# Reshaping a Nanobody Against a HicA-Family Toxin

The target is a HicA-family toxin of a type II toxin-antitoxin system, from uncultured *Fenollaria* sp.

Target sequence: MSKKDKLIKKLRNQPNGMSPEEMEQILVYIGYEFRNQVGSHRHFVRIVNGRQHRFDLLMNKNPVKRYLVDDLLEIIEGE

Starting nanobody, numbered sequentially from its first residue: DVQLVESGGGLVQPGGSLRLSCAASGRTISGYTMGWFRQAPGKEREFVVAISKYGNPNDAVSLEGRFTISRDNAKNTVYLQINSLRPEDTAVYYCASRPRFRGGYREEPDGYAYWGQGTLVTVSS

Computed backbone of the complex, before any changes:
């Protein structure tokens, strides 16, 4: 099982145990690019069908707050 | 499409509480992130609170936890509980839905596809 597959499996099965670094790795694996950081907030962007999709990841909470995990799950489910 | 209708606004005293409702029709909201925004006169629409389709909320930090969102998928309705009301909370409150995360941050209006017409909350001085 690839590192990507293991992280996505963890996201689905252990949503309350995701670290910011693990979330960022998933974002990069699914095509997001780092744009900038403001304080503890890292901003990521990808282009989908000509539209900019943005993700704001708060890096100073571990585990990551559940609403951010939910957003990432929604993105993965929509693919 | 989904249609959203807010209700429950009115005139309240400082320190009071108010519960707003957002009734949805046309589609179930069970698959949607739902949010509340507000707009005071002369100001831009600002984020208040949102709740994921999984039931996990986030709120604007500046609101100090005074605003609580909940959802009742069986009634196709979202609620906003506002406590410890202050005059600066005077605004039109809007319910909004995000059918899929498609492009904006959940705290930004451009992340939401469908909007209600709003309900006015006035906090007397």
């Amino acid at each position: 099982m690839s590192k990507k597959d293991k992280l996505i499996k963890k996201l689905r099965n252990q949503p309350n145990g995701m670290s910011p670094e693990e979330m960022e790795q998933i974002l990069v694996y699914i095509g997001y690019e780092f744009r900038n950081q403001v304080g503890s907030h890292r901003h990521f962007v990808r282009i989908v069908n000509g539209r900019q999709h943005r993700f704001d990841l708060l890096m100073n909470k571990n585990p990551v707050k559940r609403y951010l995990v939910d957003d990432l799950l929604e993105i993965i489910e929509g693919e | 499409d989904v249609q959203l209708v807010e209700s429950g606004g009115g005139l309240v005293q400082p320190g009071g509480s108010l519960r707003l409702s957002c009734a949805a029709s046309g589609r179930t909201i069970s698959g949607y992130t739902m949010g509340w925004f507000r707009q005071a006169p002369g100001k831009e629409r600002e984020f208040v609170v949102a709740i994921s389709k999984y039931g996990n909320p986030n709120d604007a930090v500046s609101l100090e936890g005074r605003f609580t969102i909940s959802r009742d998928n069986a009634k196709n309705t979202v609620y906003l509980q506002i406590n410890s009301l202050r005059p600066e909370d005077t605004a039109v409150y809007y319910c909004a839905s995000r059918p899929r995360f498609r492009g904006g941050y959940r705290e930004e209006p451009d992340g939401y596809a469908y909007w209600g017409q709003g309900t006015l909350v006035t906090v007397s001085s």

Binding was never measured here; the structures and the effects of every change are the output of a structure prediction model.

## Trial 1: N56S

The swap N56S, in CDR2 of the binder, ranked lower than the starting design, which remained the current lead. N56 had packed against the target's R66 and D70 and hydrogen-bonded to D70. The model gave no dependable placement for S56, so its contacts cannot be compared. Serine is also polar but shorter, and it may have reached D70 less well.

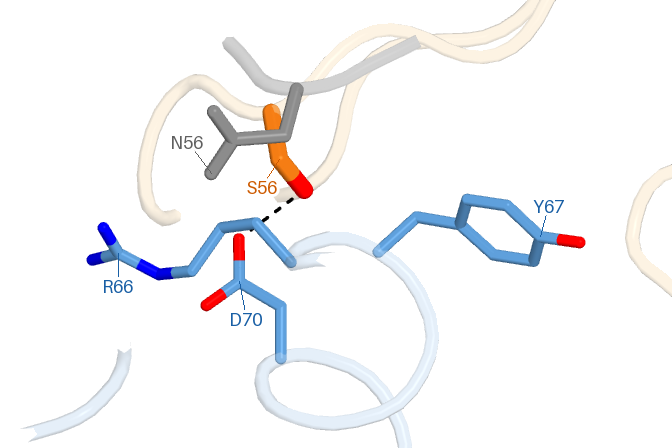
The N56S swap beside the target's R66, Y67 and D70, with the old side chain in gray, the new one in orange and the target residues in blue. Throughout, dashed lines are the polar contacts of just the one model drawn; only those that persist from model to model count as bonds in the text.

## Trial 2: G103D, Y105F and R106K

Three CDR3 swaps, G103D, Y105F and R106K, were made together, and the calculation disfavored the set. The lead stayed as it was. In that lead, G103 paired backbone to backbone with the target's R54, Y105 packed on R54, F55 and D56, and R106 packed on Y67 while forming a salt bridge with D71. The variant's own contacts could not be read reliably. Because the three swaps came together, the loss cannot be pinned on any one of them.

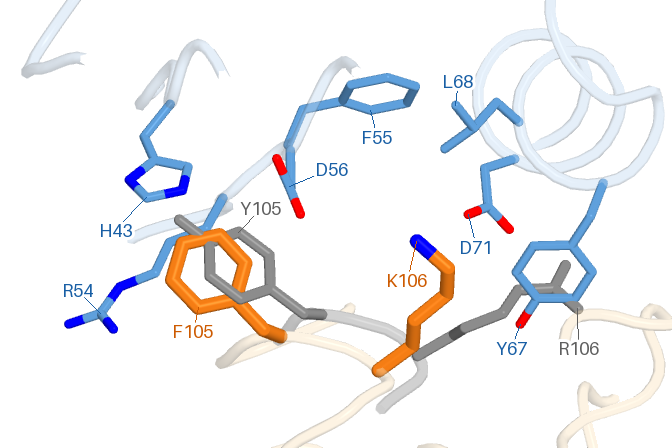
Y105F and R106K beside the target's H43, R54, F55, D56, Y67, L68 and D71.

## Trial 3: N56M, R100G and G104V

This trial joined N56M in CDR2 to R100G and G104V in CDR3, and the result was far inferior by the score. The current lead was kept. N56 was again the residue with the most to lose, through its hydrogen bond to the target's D70; R100 and G104 had only marginal contact, with E74 and R54 respectively. Methionine cannot replace a polar side chain's hydrogen bond, which may have contributed, but the trial does not separate the three swaps.

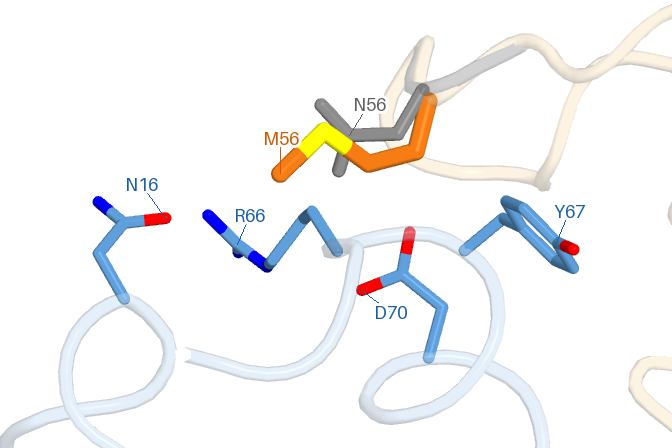
N56M, with the variant laid onto the earlier design's pose, beside the target's N16, R66, Y67 and D70.

## Trial 4: R106A

R106A, a single swap in CDR3, ranked lower, and the lead did not change. The binder's R106 had done two jobs: packing on the target's Y67 and forming a salt bridge with D71. The pose of the alanine variant was uncertain, but alanine has neither the charge for the salt bridge nor the length for much packing. That is a likely reason for the predicted loss.

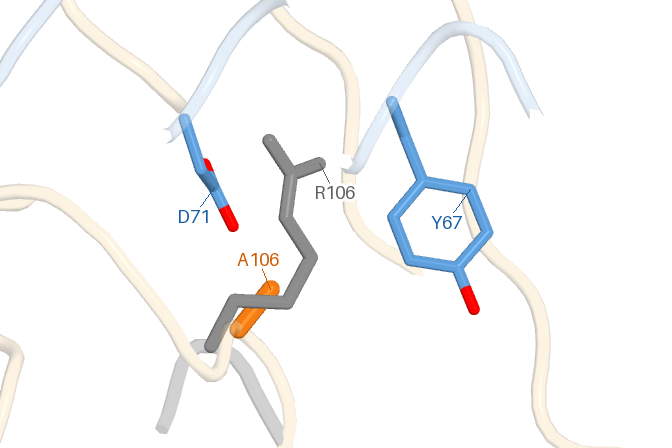
R106A, with the variant laid onto the earlier design's pose, beside the target's Y67 and D71.

## Trial 5: N58L

With N58L, in CDR2, the design fell far below the current lead, which was retained. The binder's N58 had packed on the target's Y67. Leucine is greasier and might have been expected to suit an aromatic neighbor, yet the calculation strongly disfavored it. One possible reason is that this spot favors a polar side chain; without a trustworthy pose for the variant, that stays a guess.

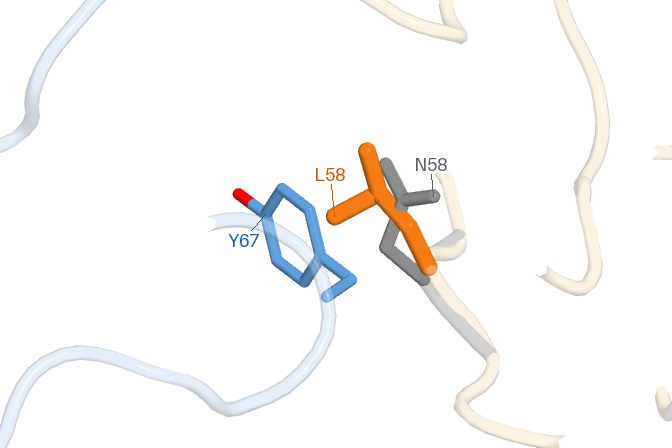
N58L, with the variant laid onto the earlier design's pose, beside the target's Y67.

## Trial 6: N58F

N58F tested an aromatic side chain at the same CDR2 position. It too was inferior by the score, though not by as much as leucine had been, and the lead stood. An aromatic ring could in principle stack on the target's Y67, but no reliable arrangement of that kind was predicted. The result fits the idea that a polar residue is preferred here, since both hydrophobic replacements ranked lower.

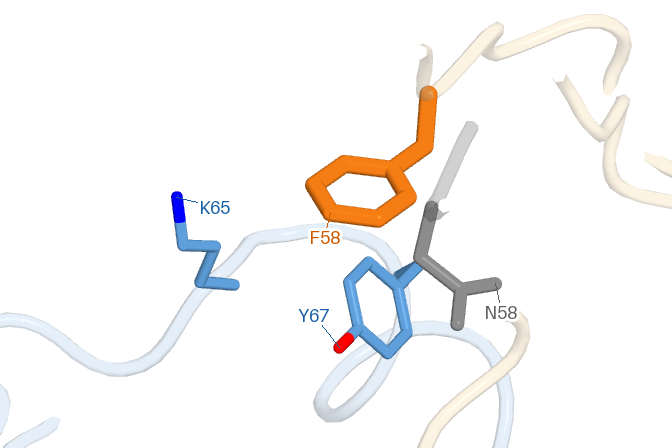
N58F beside the target's K65 and Y67.

## Trial 7: G104W

The CDR3 swap G104W was disfavored by the calculation, leaving the lead in place. The binder's G104 had made only slight contact with the target's R54, so little was lost directly. Tryptophan is the largest side chain and glycine has none, so crowding is a plausible explanation. The variant's uncertain pose does not allow that to be checked.

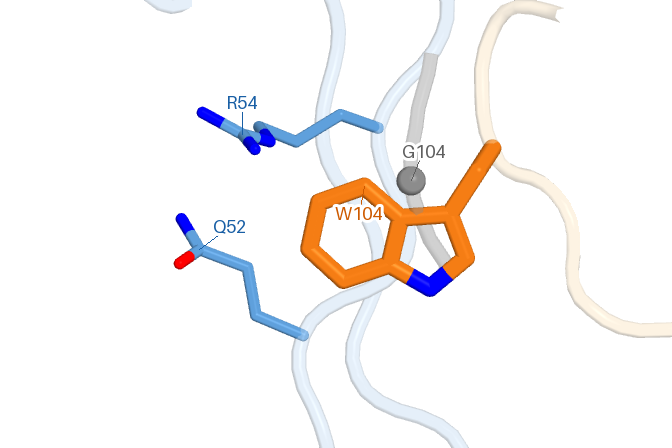
G104W beside the target's Q52 and R54.

## Trial 8: F101Y

F101Y, in CDR3, ranked higher than the starting design and became the current lead. F101 had packed on the target's I75 alone. Y101 kept that contact, added packing on H53 and E74, and used its side chain to hydrogen-bond to the backbone of R54; its own backbone also hydrogen-bonded to E74. Tyrosine keeps phenylalanine's ring and adds a polar hydroxyl, which probably helped at a site mixing greasy and polar surface.

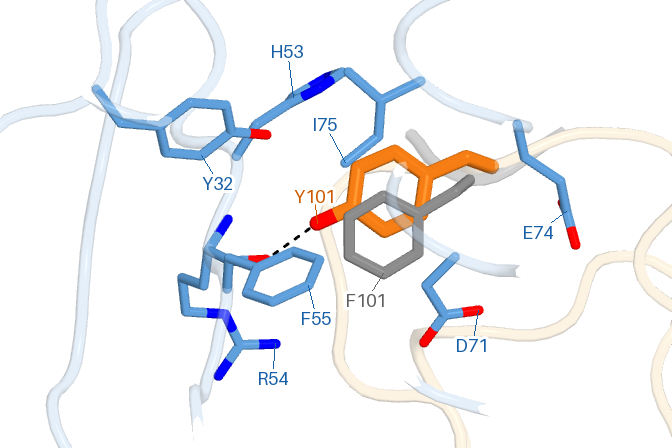
F101Y beside the target's Y32, H53, R54, F55, D71, E74 and I75.

## Trial 9: R102N

R102N, next along CDR3, was superior by the score and was carried forward on top of Y101. The binder's R102 had sat close to the target's R51, positive beside positive, while its backbone hydrogen-bonded to that same residue. N102 made its backbone hydrogen bond to H53 instead. A salt bridge between the binder's E108 and the target's R54 disappeared, yet the design still gained overall. Relief from the like-charge contact is the likeliest reason.

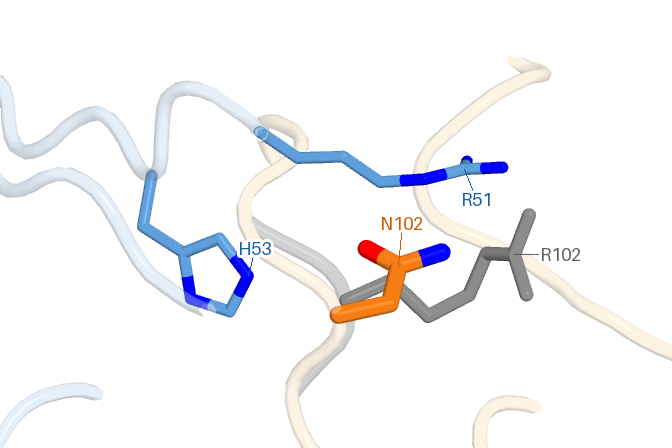
R102N beside the target's R51 and H53.

## Trial 10: G104R

Position 104 was changed again, this time by G104R, and the variant ranked lower than the lead, which was kept. R104 placed a positive charge close to the target's R54. Around it, the binder's E108 regained a salt bridge with R54 while D110 lost one, so that exchange was roughly even. Repulsion between the two arginines may account for the predicted loss.

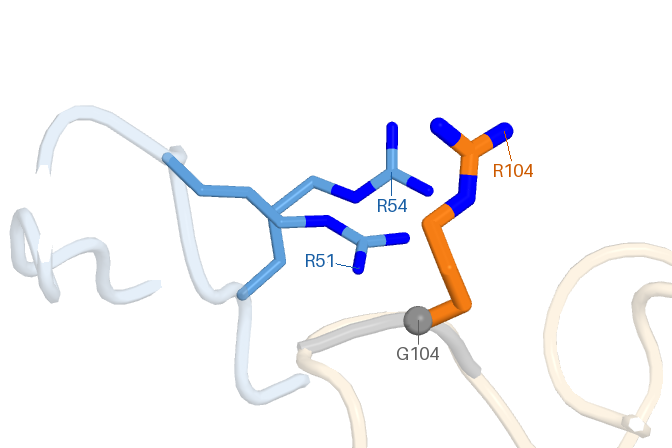
G104R beside the target's R51 and R54.

## Trial 11: R106K

R106K, now tested alone, was disfavored by the calculation, and the lead was unchanged. K106 still packed on the target's Y67 and still formed the salt bridge with D71, with added packing on D71. Elsewhere, the binder's A50 came to pack on Y67, and E108 formed a salt bridge with R54. On contacts alone this looks like no loss, so they do not explain the ranking. It does show that a positive charge at 106 was not enough by itself.

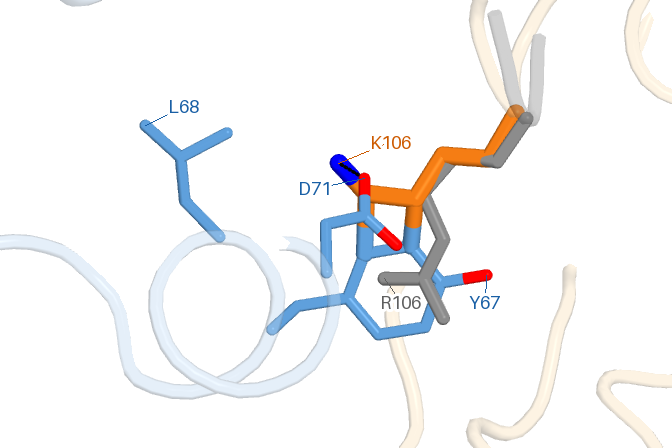
R106K beside the target's Y67, L68 and D71.

## Trial 12: S52A, N56R and Y101F

This trial combined S52A and N56R in CDR2 with Y101F in CDR3, and it ranked far lower; the lead was kept. In that lead, S52 and N56 both hydrogen-bonded to the target's D70, and Y101 hydrogen-bonded to the backbone of R54. The variant had no dependable pose. Alanine and phenylalanine both lack the hydroxyl of the residue they replaced, which may have cost hydrogen bonds, but the share of each swap is unknown.

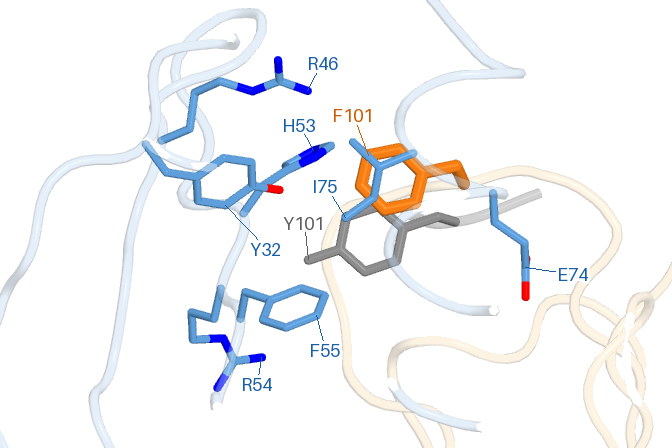
Y101F, with the variant laid onto the earlier design's pose, beside the target's Y32, R46, H53, R54, F55, E74 and I75.

## Trial 13: G31D, K53S and Y105G

G31D in CDR1, K53S in CDR2 and Y105G in CDR3 went in together, and the combination was favored by the calculation. All three were carried forward. The binder also shifted on the target. K53 had formed a salt bridge with the target's E77; S53 hydrogen-bonded to E74 instead. Y105 had packed on R54, F55 and D56; G105 paired with D56 through its backbone. Position 31 had no steady contact before or after.

Elsewhere, S52 moved its hydrogen bond from D70 to E74 and lost its packing on D70, Y54 packed on E74, and Y101 packed on R51, while T33 lost its hydrogen bond to E74. With the whole pose moving, the gain belongs to the set rather than to any one swap.

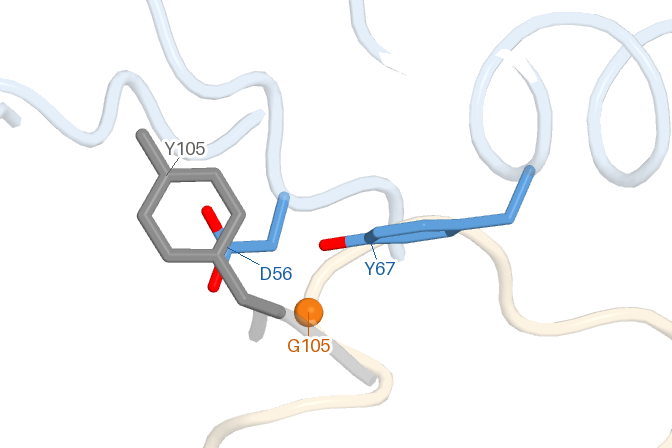
Y105G, with the old binder laid onto the new pose, beside the target's D56 and Y67.

## Trial 14: G103V, G104L and E107V

Three CDR3 swaps, G103V, G104L and E107V, left the design far inferior by the score, so the lead stayed. There, G103 paired backbone to backbone with the target's R54 and D56, and the backbone of G104 hydrogen-bonded to D71. E107 formed a salt bridge with K65 and packed on Y67. Valine carries no charge to offer K65, one plausible cost among several that this trial cannot separate.

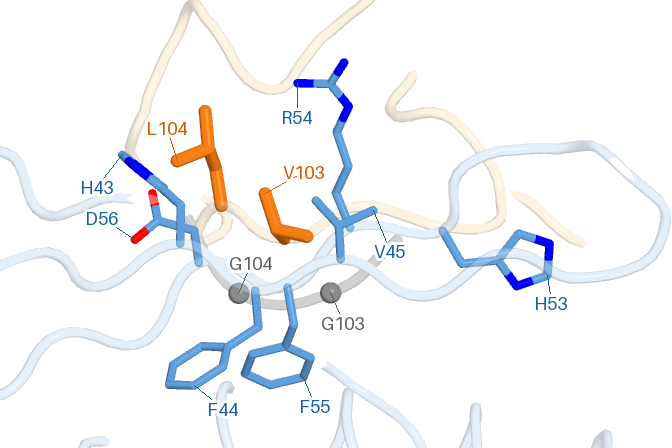
G103V and G104L, with the variant laid onto the earlier design's pose, beside the target's H43, F44, V45, H53, R54, F55 and D56.

## Trial 15: N102T, G104A and R106L

N102T, G104A and R106L, all in CDR3, were tried together and ranked far lower than the lead, which was retained. N102 had packed on the target's R54 and hydrogen-bonded to its backbone; T102 kept only slight contact. The backbone hydrogen bond from 104 to D71 was gone. L106 still packed on Y67 but, being uncharged, could not keep the salt bridge with D71, a likely part of the loss.

The pose moved as well: S52 and Y54 turned from the target's E74 to D70, and N56 lost its packing on D70. No single swap can be blamed.

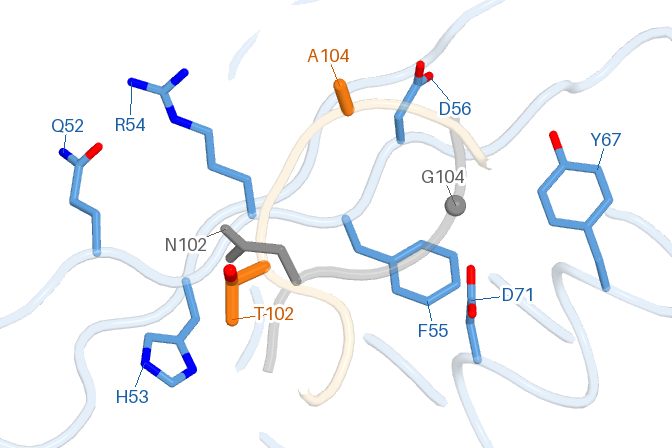
N102T and G104A beside the target's Q52, H53, R54, F55, D56, Y67 and D71.

## Trial 16: Y54F, Y101P and E108D

Y54F in CDR2 was joined by Y101P and E108D in CDR3, and the calculation strongly disfavored the trio. The lead held. In it, Y54 packed on the target's E74, Y101 on R51 and H53, and E108 on H41. Proline lacks tyrosine's aromatic ring, so the packing at 101 may have suffered, but the pose was too uncertain to confirm this or to divide the loss.

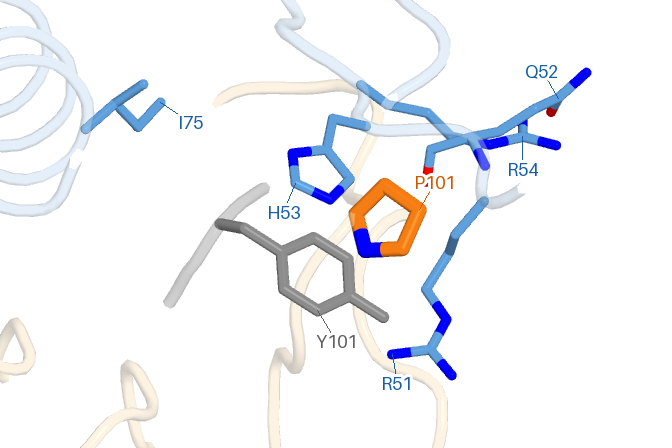
Y101P, with the variant laid onto the earlier design's pose, beside the target's R51, Q52, H53, R54 and I75.

## Trial 17: E107Y

E107Y, a lone swap in CDR3, ranked far lower, and the lead was kept. E107 had formed a salt bridge with the target's K65 and packed on Y67; Y107 had no steady contact with the target. The pose shifted, and other contacts went too: Y101 on R51, the backbone pairing of G105 with D56, and E108 on H41. Losing the negative charge opposite K65 is a reasonable explanation.

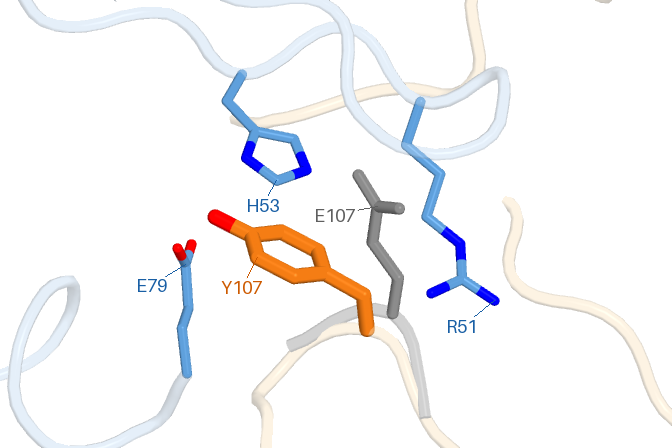
E107Y, with the old binder laid onto the new pose, beside the target's R51, H53 and E79.

## Trial 18: Y54M, R100L and G103A

Y54M in CDR2, with R100L and G103A in CDR3, was superior by the score, and all three swaps were carried into a new lead. M54 packed on the target's D70, L73 and E74, where Y54 had packed on E74 alone. R100 had hydrogen-bonded to the backbone of E74; L100 packed on E74 and I75. A103 kept the backbone pairing with R54 and D56 and added packing on F55 and D71.

There were costs. R98 lost its salt bridge with D71, N102 lost its hydrogen bond to the backbone of R54, and D31 came close to the like-charged E74. S52 swapped its hydrogen bond to E74 for one to D70, with packing there. Added hydrophobic contact may explain the net gain, though it cannot be assigned to one swap.

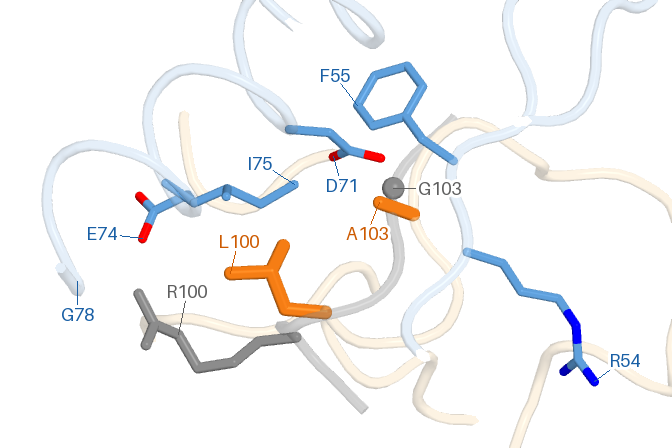
G103A and R100L beside the target's R54, F55, D71, E74, I75 and G78.

## Trial 19: G104S

G104S, a small change in CDR3, was far inferior by the score, and the lead was unchanged. The backbone of G104 had hydrogen-bonded to the target's D71; S104 instead hydrogen-bonded to D56 and packed on it. N58 gained a hydrogen bond to K65, L100 packed on D71, and G105 paired with the backbone of D56. Against that, R106 lost both its packing on Y67 and its salt bridge with D71, which probably outweighed the gains.

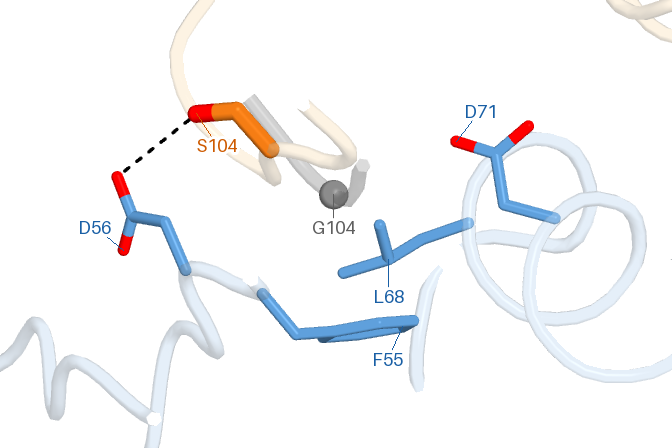
G104S beside the target's F55, D56, L68 and D71.

## The overall best design

The best-ranked design was the one from trial 18, placed far above the start by the calculation. It carries G31D, K53S, Y54M, R100L, F101Y, R102N, G103A and Y105G.

Final nanobody: DVQLVESGGGLVQPGGSLRLSCAASGRTISDYTMGWFRQAPGKEREFVVAISSMGNPNDAVSLEGRFTISRDNAKNTVYLQINSLRPEDTAVYYCASRPLYNAGGREEPDGYAYWGQGTLVTVSS

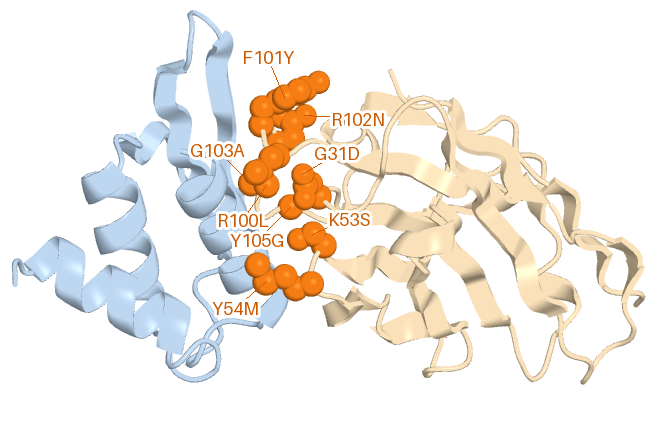
The whole final complex, with the target in pale blue, the binder in pale orange and the side chains that differ from the start as orange spheres.

## What this target wants from a binder

The predictions favor a binder that uses CDR2 and CDR3 to meet two parts of the target: the strand residues R51 to D56, and the helical stretch from R66 to I75.

In CDR2, they favor polar side chains at 56 and 58. Asparagine outranked serine at 56 and both leucine and phenylalanine at 58. Serine at 53 and methionine at 54 came in with favored sets, so their individual value is less certain.

In CDR3, arginine at 106 is the clearest need: alanine and lysine each ranked lower alone, so both its charge and its particular shape seem to matter. Position 104 favors glycine, since tryptophan, arginine and serine all lost when tested singly. Tyrosine outranked phenylalanine at 101, and asparagine outranked arginine at 102. Glutamate at 107 outranked tyrosine by a wide margin, although its contact with K65 is not among those predicted for the final design. Leucine at 100 and alanine at 103 were favored only as part of a set.

What to avoid, on these predictions, is a positive charge facing R51 or R54, any side chain at 104, and hydrophobic replacements at 58. The acidic patch of D70, D71 and E74 rewards hydrogen bonds and a well-placed arginine, with greasy contacts to L73 and I75 alongside.